# Side-chain substitutions in a nanobody against a Nonomuraea S24 family peptidase

A surface that mixes tryptophans with acidic and basic residues poses a double problem: a binder must cover broad aromatic rings while leaving the neighboring charges either paired or in water. The target here, an S24 family peptidase from an unclassified Nonomuraea (possibly a single domain of it), presented such a surface. All structures and changes in binding described below were computed, and none was measured.

Target sequence: MRVRVEGDSMRPGLLPGDWLLVRRSVPIRPGDVVVARLPGDPSRLIVKRAAWQGEDGWWLESDNQRASGRRDSWDFGPVTDVVGRVVLRYWPPRCHSPRRHSSRGHSPRRRAR

Starting nanobody: QVQLQESGGGLVQAGGSLRLSCAASGSLSELNMVGWYRQAPGKLRELVAAIIKSGKTGYADSVKGRFTISRDNAKNTVYLQMNSLKAEDTAVYYCNARRREGDYAIEYWGQGTQVTVSS

Here is the predicted structure of the unmutated complex.
């Protein structure tokens, strides 16, 4: 599954326009970057870091709390609908410092924040 | 500005109990999340319990069934009840709170309270 990053919630590690390869149906561990369905709007995908697994699902957090808005477990609590683990950021190429890039290179299948 | 003050730490024998308190100088109802973090010497700070605005709670696996986080809005205080304490629970415990303000998340930290569990 391929997903394009939107927004700044996973800076500095993931930037808007980054393309991610997501593996479905794999074990999730604390510290993994995951794609999940937004609680209350399952048509929307989010990209977050799995902090821990609770009784009622995974607690997910943004790496950049200044940009996350209401899109992690601070606002909606634990999440059950984890789609998969991010296994690779494959596009675009990086230089010495992260910088913004336009979203391109591959046909998008999914978008996530 | 919100100020957080922890209390209730101390020395306790394994199997014992402590209750930590986190008193807030502002209204707890404005906070999106209040959590308890801990840091043992030579280790990274880890989140052990959290309570969000809706009242939902979450716990790390290492404390599940032993720790309970609760909130008393009338007293502007969040509690961490710690039962069946183990030596590995020895750490400095920090209260953390987070508030959304527009597009920003504002984060507040207490100064920490030491918990020492002797075997």
């Amino acid at each position: 599954m391929r997903v394009r990053v939107e927004g700044d919630s996973m800076r500095p590690g993931l930037l808007p326009g980054d393309w991610l390869l997501v593996r479905r149906s794999v074990p999730i561990r604390p510290g993994d970057v995951v794609v999940a369905r937004l609680p209350g709007d399952p048509s929307r995908l989010i990209v977050k870091r799995a902090a821990w697994q609770g009784e009622d699902g995974w607690w997910l957090e943004s790496d950049n709390q200044r940009a996350s808005g209401r899109r992690d477990s601070w606002d909606f609590g634990p999440v059950t609908d984890v789609v998969g683990r991010v296994v690779l950021r494959y596009w675009p190429p990086r230089c010495h410092s992260p910088r913004r890039h336009s979203s391109r290179g591959h046909s998008p299948r999914r978008r996530a924040r | 500005q919100v100020q957080l003050q922890e209390s209730g730490g101390g020395l306790v024998q394994a199997g014992g109990s402590l209750r930590l308190s986190c008193a807030a100088s502002g209204s707890l109802s404005e906070l999106n999340m209040v959590g308890w973090y801990r840091q043992a010497p030579g280790k990274l700070r880890e989140l052990v319990a959290a309570i969000i605005k809706s009242g939902k709670t979450g716990y790390a696996d290492s404390v599940k069934g032993r720790f309970t986080i609760s909130r008393d809005n009338a007293k502007n205080t969040v509690y961490l009840q710690m039962n069946s304490l183990k030596a590995e629970d020895t750490a400095v415990y920090y209260c953390n709170a987070r508030r959304r303000e527009g597009d920003y998340a504002i984060e507040y930290w207490g100064q920490g309270t030491q918990v020492t569990v002797s075997s």

Numbering runs sequentially along each chain and follows no antibody scheme. Substitutions were always made in the binder, and each variant was compared with the baseline, the best design up to that point.

In the starting model, the binder's Met33, Leu47, Ala50 and Ile52 lay against the target's Trp52, Trp59 and Trp74. From CDR3, Arg98 and Arg100 formed salt bridges with the target's Glu61 and Asp75, respectively.

## Valine at position 59

The first variant had valine in place of Tyr59, a CDR2 residue that only grazed the target's Trp52, Gln53 and Gly54. It was predicted to improve binding and became the baseline. Val59 rested against the target's Glu55 and made a main-chain hydrogen bond with it, while the binder's Met33 gained contact with the target's Trp59. A smaller side chain may have let CDR2 settle closer.

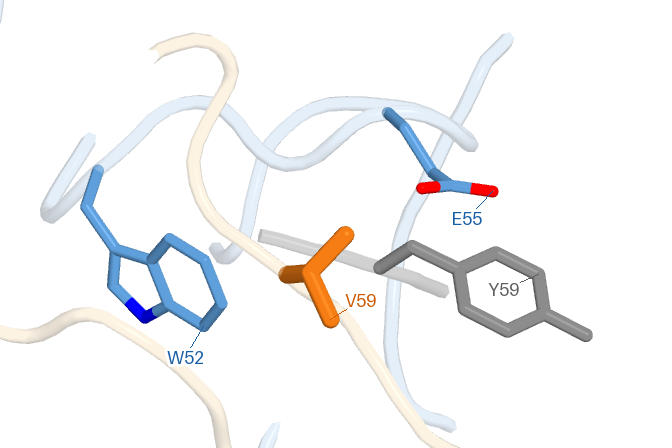
Valine in place of Tyr59 near the target's Trp52 and Glu55, with the old side chain gray, the new one orange and target residues blue. Dashes in these pictures mark polar contacts in a single prediction; a bond that most other predictions lack is treated as absent in the text.

## Ser58, Glu105 and Gln107

Serine was put in place of Gly58, glutamate in place of Ala105 and glutamine in place of Glu107. The glycine had brushed the target's Trp52 and Trp59, the alanine had rested on its Gln65, and the glutamate had lacked a lasting partner. The variant ranked far lower. No reliable complex emerged, leaving the cause unassigned.

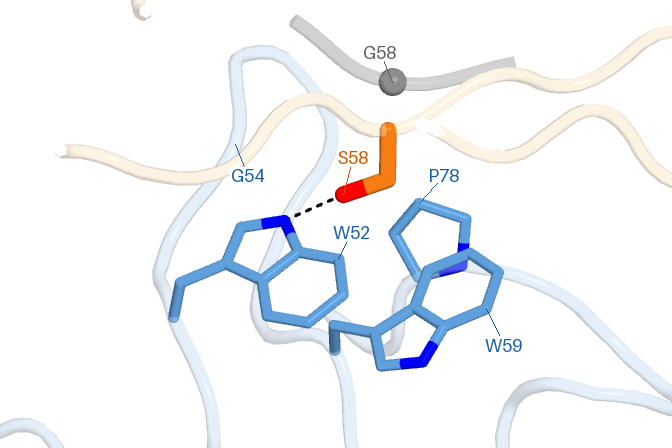
Serine in place of Gly58, with the target's Trp52, Gly54, Trp59 and Pro78.

## Tyrosine at positions 50, 59 and 105

Tyrosines stood in place of Ala50, Val59 and Ala105, which had touched the target's Trp59, Glu55 and Gln65, respectively. The calculation strongly disfavored the combination and found no dependable binding mode. Three large rings replacing compact side chains may have crowded the interface.

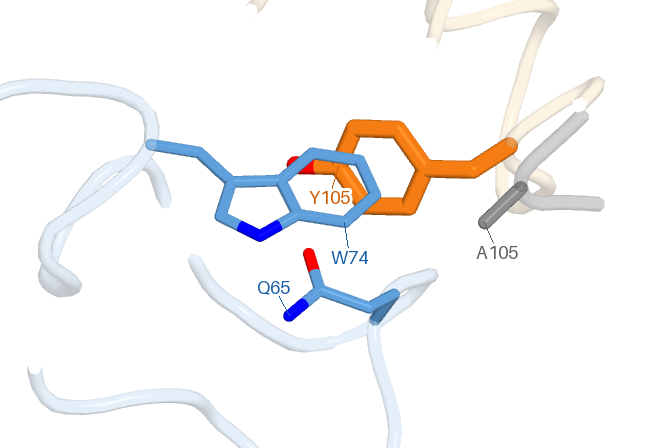
Tyrosine in place of Ala105, laid onto the baseline pose beside the target's Gln65 and Trp74.

## Asparagine at position 59

Asparagine was tried in place of Val59, the partner of the target's Glu55. Predicted binding was essentially unchanged, and valine was kept. Asn59 only skimmed the target from Trp52 to Glu55, suggesting that modest size mattered more here than valine's particular contacts.

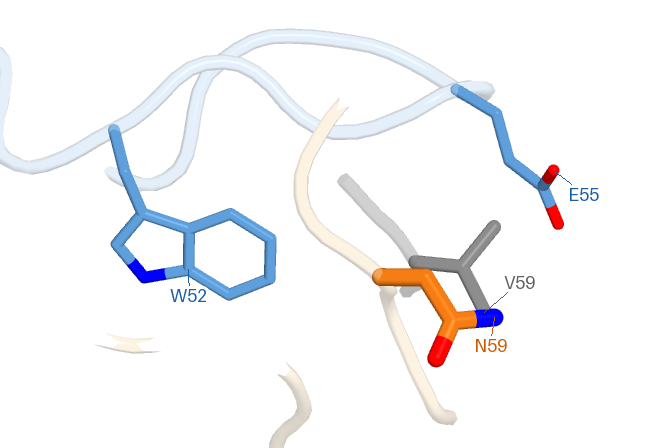
Asparagine in place of Val59, beside the target's Trp52 and Glu55.

## Gly30, Asp32 and Tyr59

This variant carried glycine in place of Glu30, aspartate in place of Asn32 and tyrosine in place of Val59. In CDR1, Glu30 had made no stable contact and Asn32 had leaned on the target's Trp74, while Val59 had engaged its Glu55. The set was predicted to impair binding severely. Without a trustworthy pose, the three effects could not be separated.

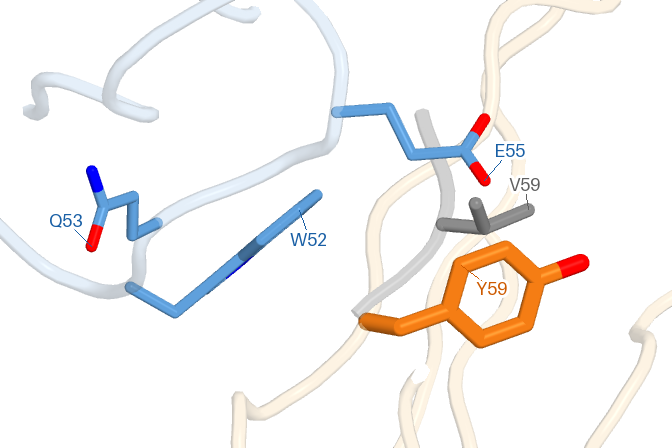
Tyrosine in place of Val59, with the target's Trp52, Gln53 and Glu55.

## Isoleucine at position 98

Isoleucine was introduced in place of Arg98, which had paired with the target's Glu61 and lain against its Trp74. This lone substitution ranked far lower and yielded no credible complex. Arginine can offer a charge to a carboxylate and a long, flat-ended side chain to an indole ring; isoleucine probably lacked the polarity and reach.

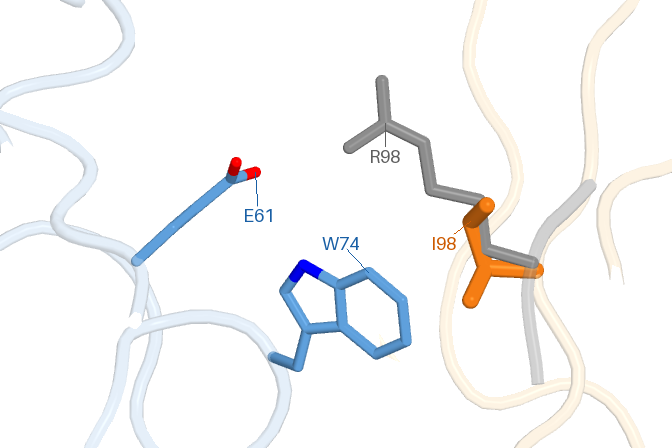
Isoleucine in place of Arg98, superimposed on the baseline pose near the target's Glu61 and Trp74.

## Serine at position 58

Serine in place of Gly58, which lightly touched the target's Trp52 and Trp59, was next tested alone. It was predicted to diminish binding sharply. Ser58 pressed against both tryptophans and the target's Pro78, but the binder's Arg100 lost a hydrogen bond to the target's Ser68. In this setting, even a small side chain may have disturbed the fit.

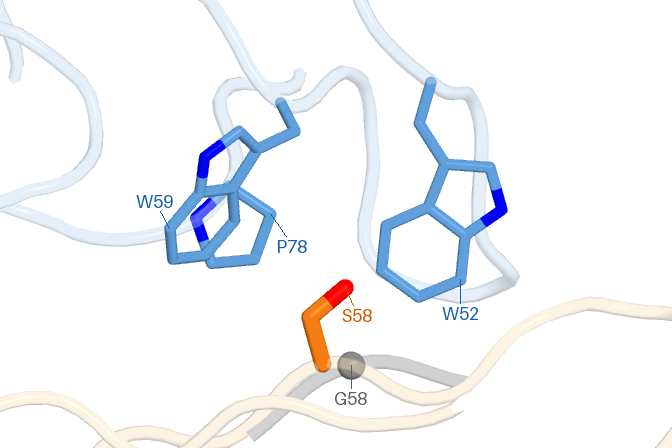
Serine in place of Gly58, among the target's Trp52, Trp59 and Pro78.

## Tyr59 and Thr105

Tyrosine in place of Val59 was paired with threonine in place of Ala105; the old residues had contacted the target's Glu55 and Gln65, respectively. The pair ranked lower. Tyr59 made a backbone hydrogen bond to the target's Trp52, and Thr105 met its Trp74. However, the binder's Ile52 left the target's Phe76, and Arg100 lost its links to the target's Ser68 and Asp72. These losses apparently outweighed the gains.

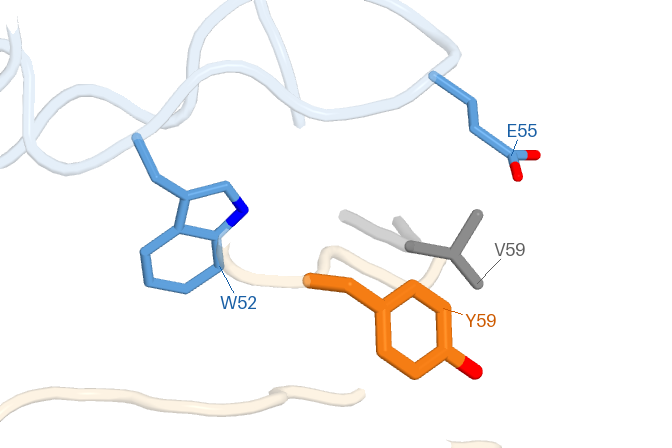
Tyrosine in place of Val59, next to the target's Trp52 and Glu55.

## Ile28, Ser30 and Tyr59

Isoleucine in place of Leu28 and serine in place of Glu30 altered two CDR1 residues without stable contacts, and tyrosine again stood in place of Val59, the neighbor of the target's Glu55. The variant was heavily disfavored. The new CDR1 residues remained unengaged, Tyr59 merely grazed the target, and Arg100 lost its bond to the target's Ser68. Restoring the tyrosine plausibly contributed, although it was not isolated here.

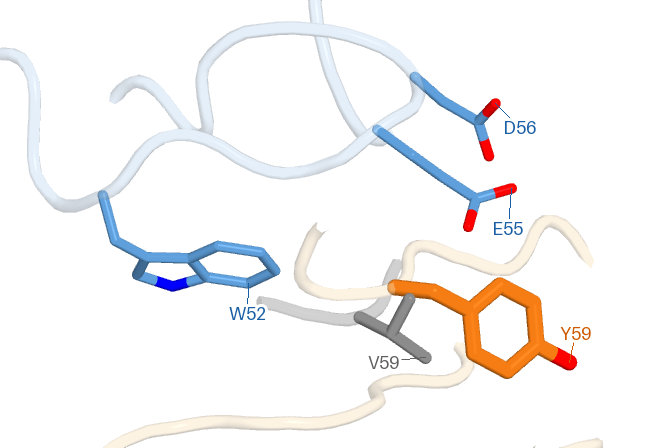
Tyrosine in place of Val59, with the target's Trp52, Glu55 and Asp56.

## Asn33, Ser58 and Gln107

Asparagine in place of Met33 was combined with serine in place of Gly58 and glutamine in place of Glu107. The methionine had rested on the target's Trp59, the glycine had brushed its Trp52 and Trp59, and the glutamate had been unpartnered. The combination was predicted to boost binding and became the baseline.

The nanobody shifted. Asn33 hydrogen-bonded to the backbone of the target's Trp74, Ser58 bonded to its Trp52 while lying against that ring and Trp59, and Gln107 grazed its Gln65. The binder's Leu47 and Ala50 reached the target's Trp74, and Val59 made a backbone bond to its Trp52. In exchange, the binder's Ile52 left the target's Trp59, and Arg100 gave up the target's Ser68 and Asp72. Since serine alone had been disfavored, its value seemed to depend on the accompanying substitutions and the new pose.

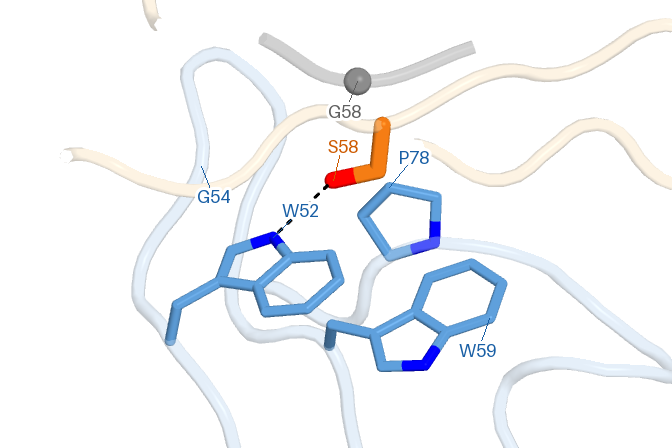
Serine in place of Gly58, shown with the target's Trp52, Gly54, Trp59 and Pro78.

## Met33, Leu51 and Met98

Methionines were put in place of Asn33 and Arg98, and leucine in place of Ile51. All three old residues had touched the target's Trp74, Ile51 only faintly, and Arg98 had also hydrogen-bonded to its Gln65. The variant ranked far lower, with no convincing pose. Removing two polar anchors at once was a likely cause.

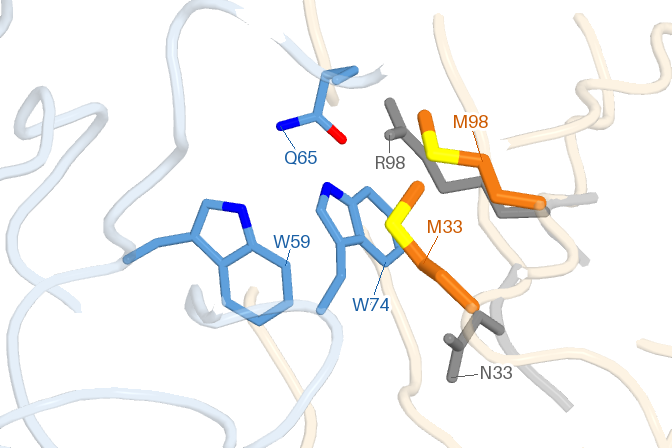
Methionines in place of Arg98 and Asn33, laid onto the baseline pose near the target's Trp59, Gln65 and Trp74.

## Val33, Tyr56 and Gln104

This variant had valine in place of Asn33, tyrosine in place of Lys56 and glutamine in place of Tyr104. Asn33 and Lys56 had bonded to the target's backbone at Trp74 and Phe76, respectively, while Tyr104 had skimmed its Arg66. The set was predicted to impair binding greatly.

In a shifted pose, Val33 lay on the target's Trp59 and Trp74, Tyr56 lay on its Gly77, and Gln104 made only glancing contact. Arg98 regained the target's Glu61, but the binder's Leu47, Ala50 and Ile52 all left the target's Trp74. The new packing apparently could not replace the lost hydrogen bonds and ring coverage.

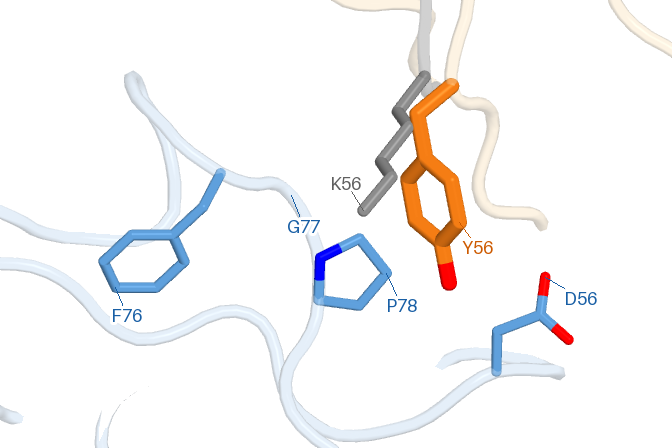
Tyrosine in place of Lys56, with the target's Asp56, Phe76, Gly77 and Pro78.

## Leu33, Asp100 and Leu107

Leucines stood in place of Asn33 and Gln107, and aspartate in place of Arg100. Asn33 had bonded to the target's Trp74 backbone, Gln107 had grazed its Gln65, and Arg100 had paired with its Asp75. The calculation strongly disfavored the variant and gave no reliable complex. Charge reversal could have turned a salt bridge into repulsion, though losing Asn33 may also have mattered.

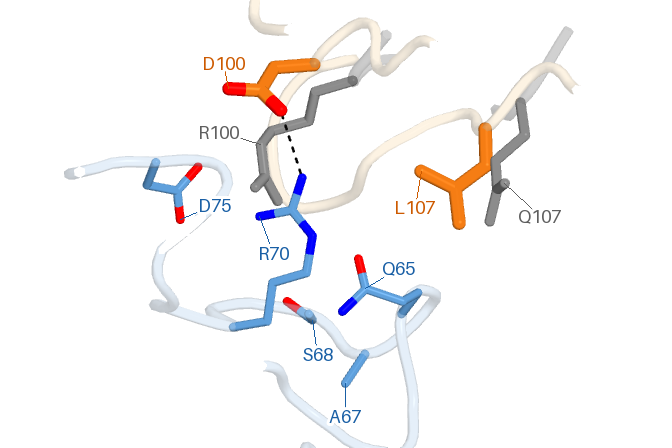
Aspartate in place of Arg100 and leucine in place of Gln107, with the target's Gln65, Ala67, Ser68, Arg70 and Asp75.

## Isoleucine at position 28

Isoleucine was tested alone in place of Leu28, which had no persistent target contact. The variant ranked about level with the baseline and was not retained. Ile28 was equally unengaged, consistent with a conservative exchange outside the interface.

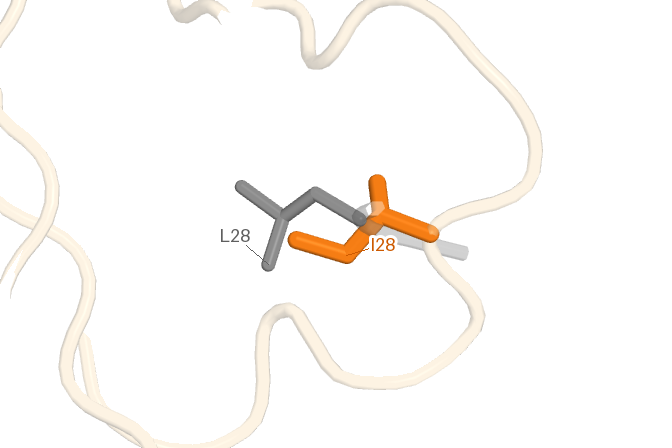
Isoleucine in place of Leu28, with no target residue near enough to be drawn.

## Asn58 and Tyr100

Asparagine in place of Ser58 accompanied tyrosine in place of Arg100. The serine had engaged the target's Trp52 and Trp59, and the arginine its Asp75. Together they were predicted to diminish binding. Asn58 bonded to the target's backbone from Glu55 to Gly57, and Tyr100 lay on its Arg70. Yet the salt bridge disappeared, as did the bonds from Asn33 and Val59 to the target's Trp74 and Trp52, and these were probably worth more than the added contacts.

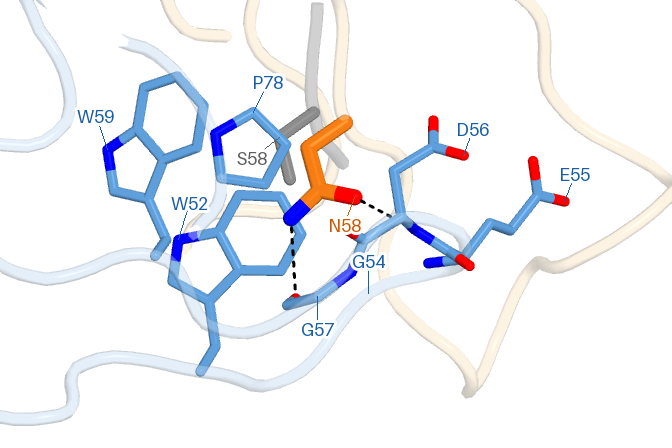
Asparagine in place of Ser58, with the target's Trp52, Gly54 to Gly57, Trp59 and Pro78.

## Ile28 and Glu105

Isoleucine in place of the unengaged Leu28 was joined by glutamate in place of Ala105, which now only brushed the target's Gln65. The variant ranked higher and became the baseline. Glu105 formed a salt bridge with the target's Arg70, Arg100 bonded to the backbone of that same residue, and the binder's Asp103 made a main-chain bond with the target's Gly69.

Because Ile28 alone had been neutral, the gain most likely came from glutamate. Its charge may have eased the close approach of the binder's Arg98 and Arg100 to the target's Arg70. The same substitution had belonged to a strongly disfavored set on an earlier baseline, so context evidently mattered.

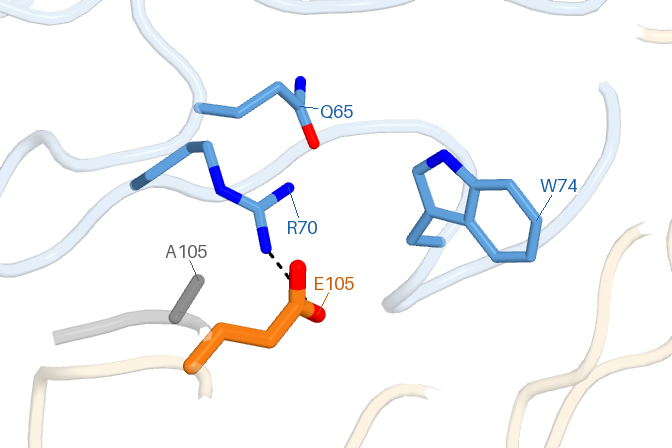
Glutamate in place of Ala105, with the target's Gln65, Arg70 and Trp74.

## The resulting design

This last baseline was the best overall and ranked far above the start, with a confidently predicted interface. It carried Ile28, Asn33, Ser58, Val59, Glu105 and Gln107.

Final nanobody: QVQLQESGGGLVQAGGSLRLSCAASGSISELNNVGWYRQAPGKLRELVAAIIKSGKTSVADSVKGRFTISRDNAKNTVYLQMNSLKAEDTAVYYCNARRREGDYEIQYWGQGTQVTVSS

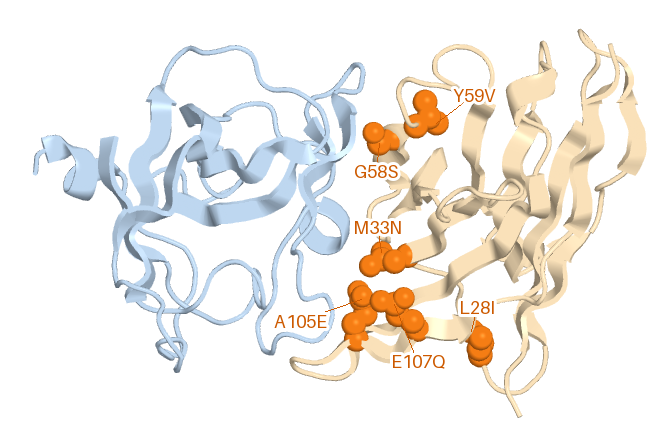
The final complex, with the target pale blue, the binder pale orange and side chains differing from the start as orange spheres.

## What the predictions favored at this site

The predictions favored covering the target's Trp52, Trp59 and Trp74 with the binder's aliphatic Leu47, Ala50 and Ile52, edged by hydrogen bonds from Asn33 and Lys56 to the target's backbone. A compact residue suited binder position 59, whereas serine at 58 was favored only alongside Asn33 and Gln107. In CDR3, the preferred arrangement was arginine at 98 against the target's Trp74 and Gln65, arginine at 100 facing its Asp75, and glutamate at 105 facing its Arg70.

The calculation disfavored every variant that removed either arginine, restored tyrosine at 59 or put a hydrophobic residue in place of Asn33, although most carried other substitutions too. Trading these polar anchors for additional nonpolar contact was the main thing to avoid.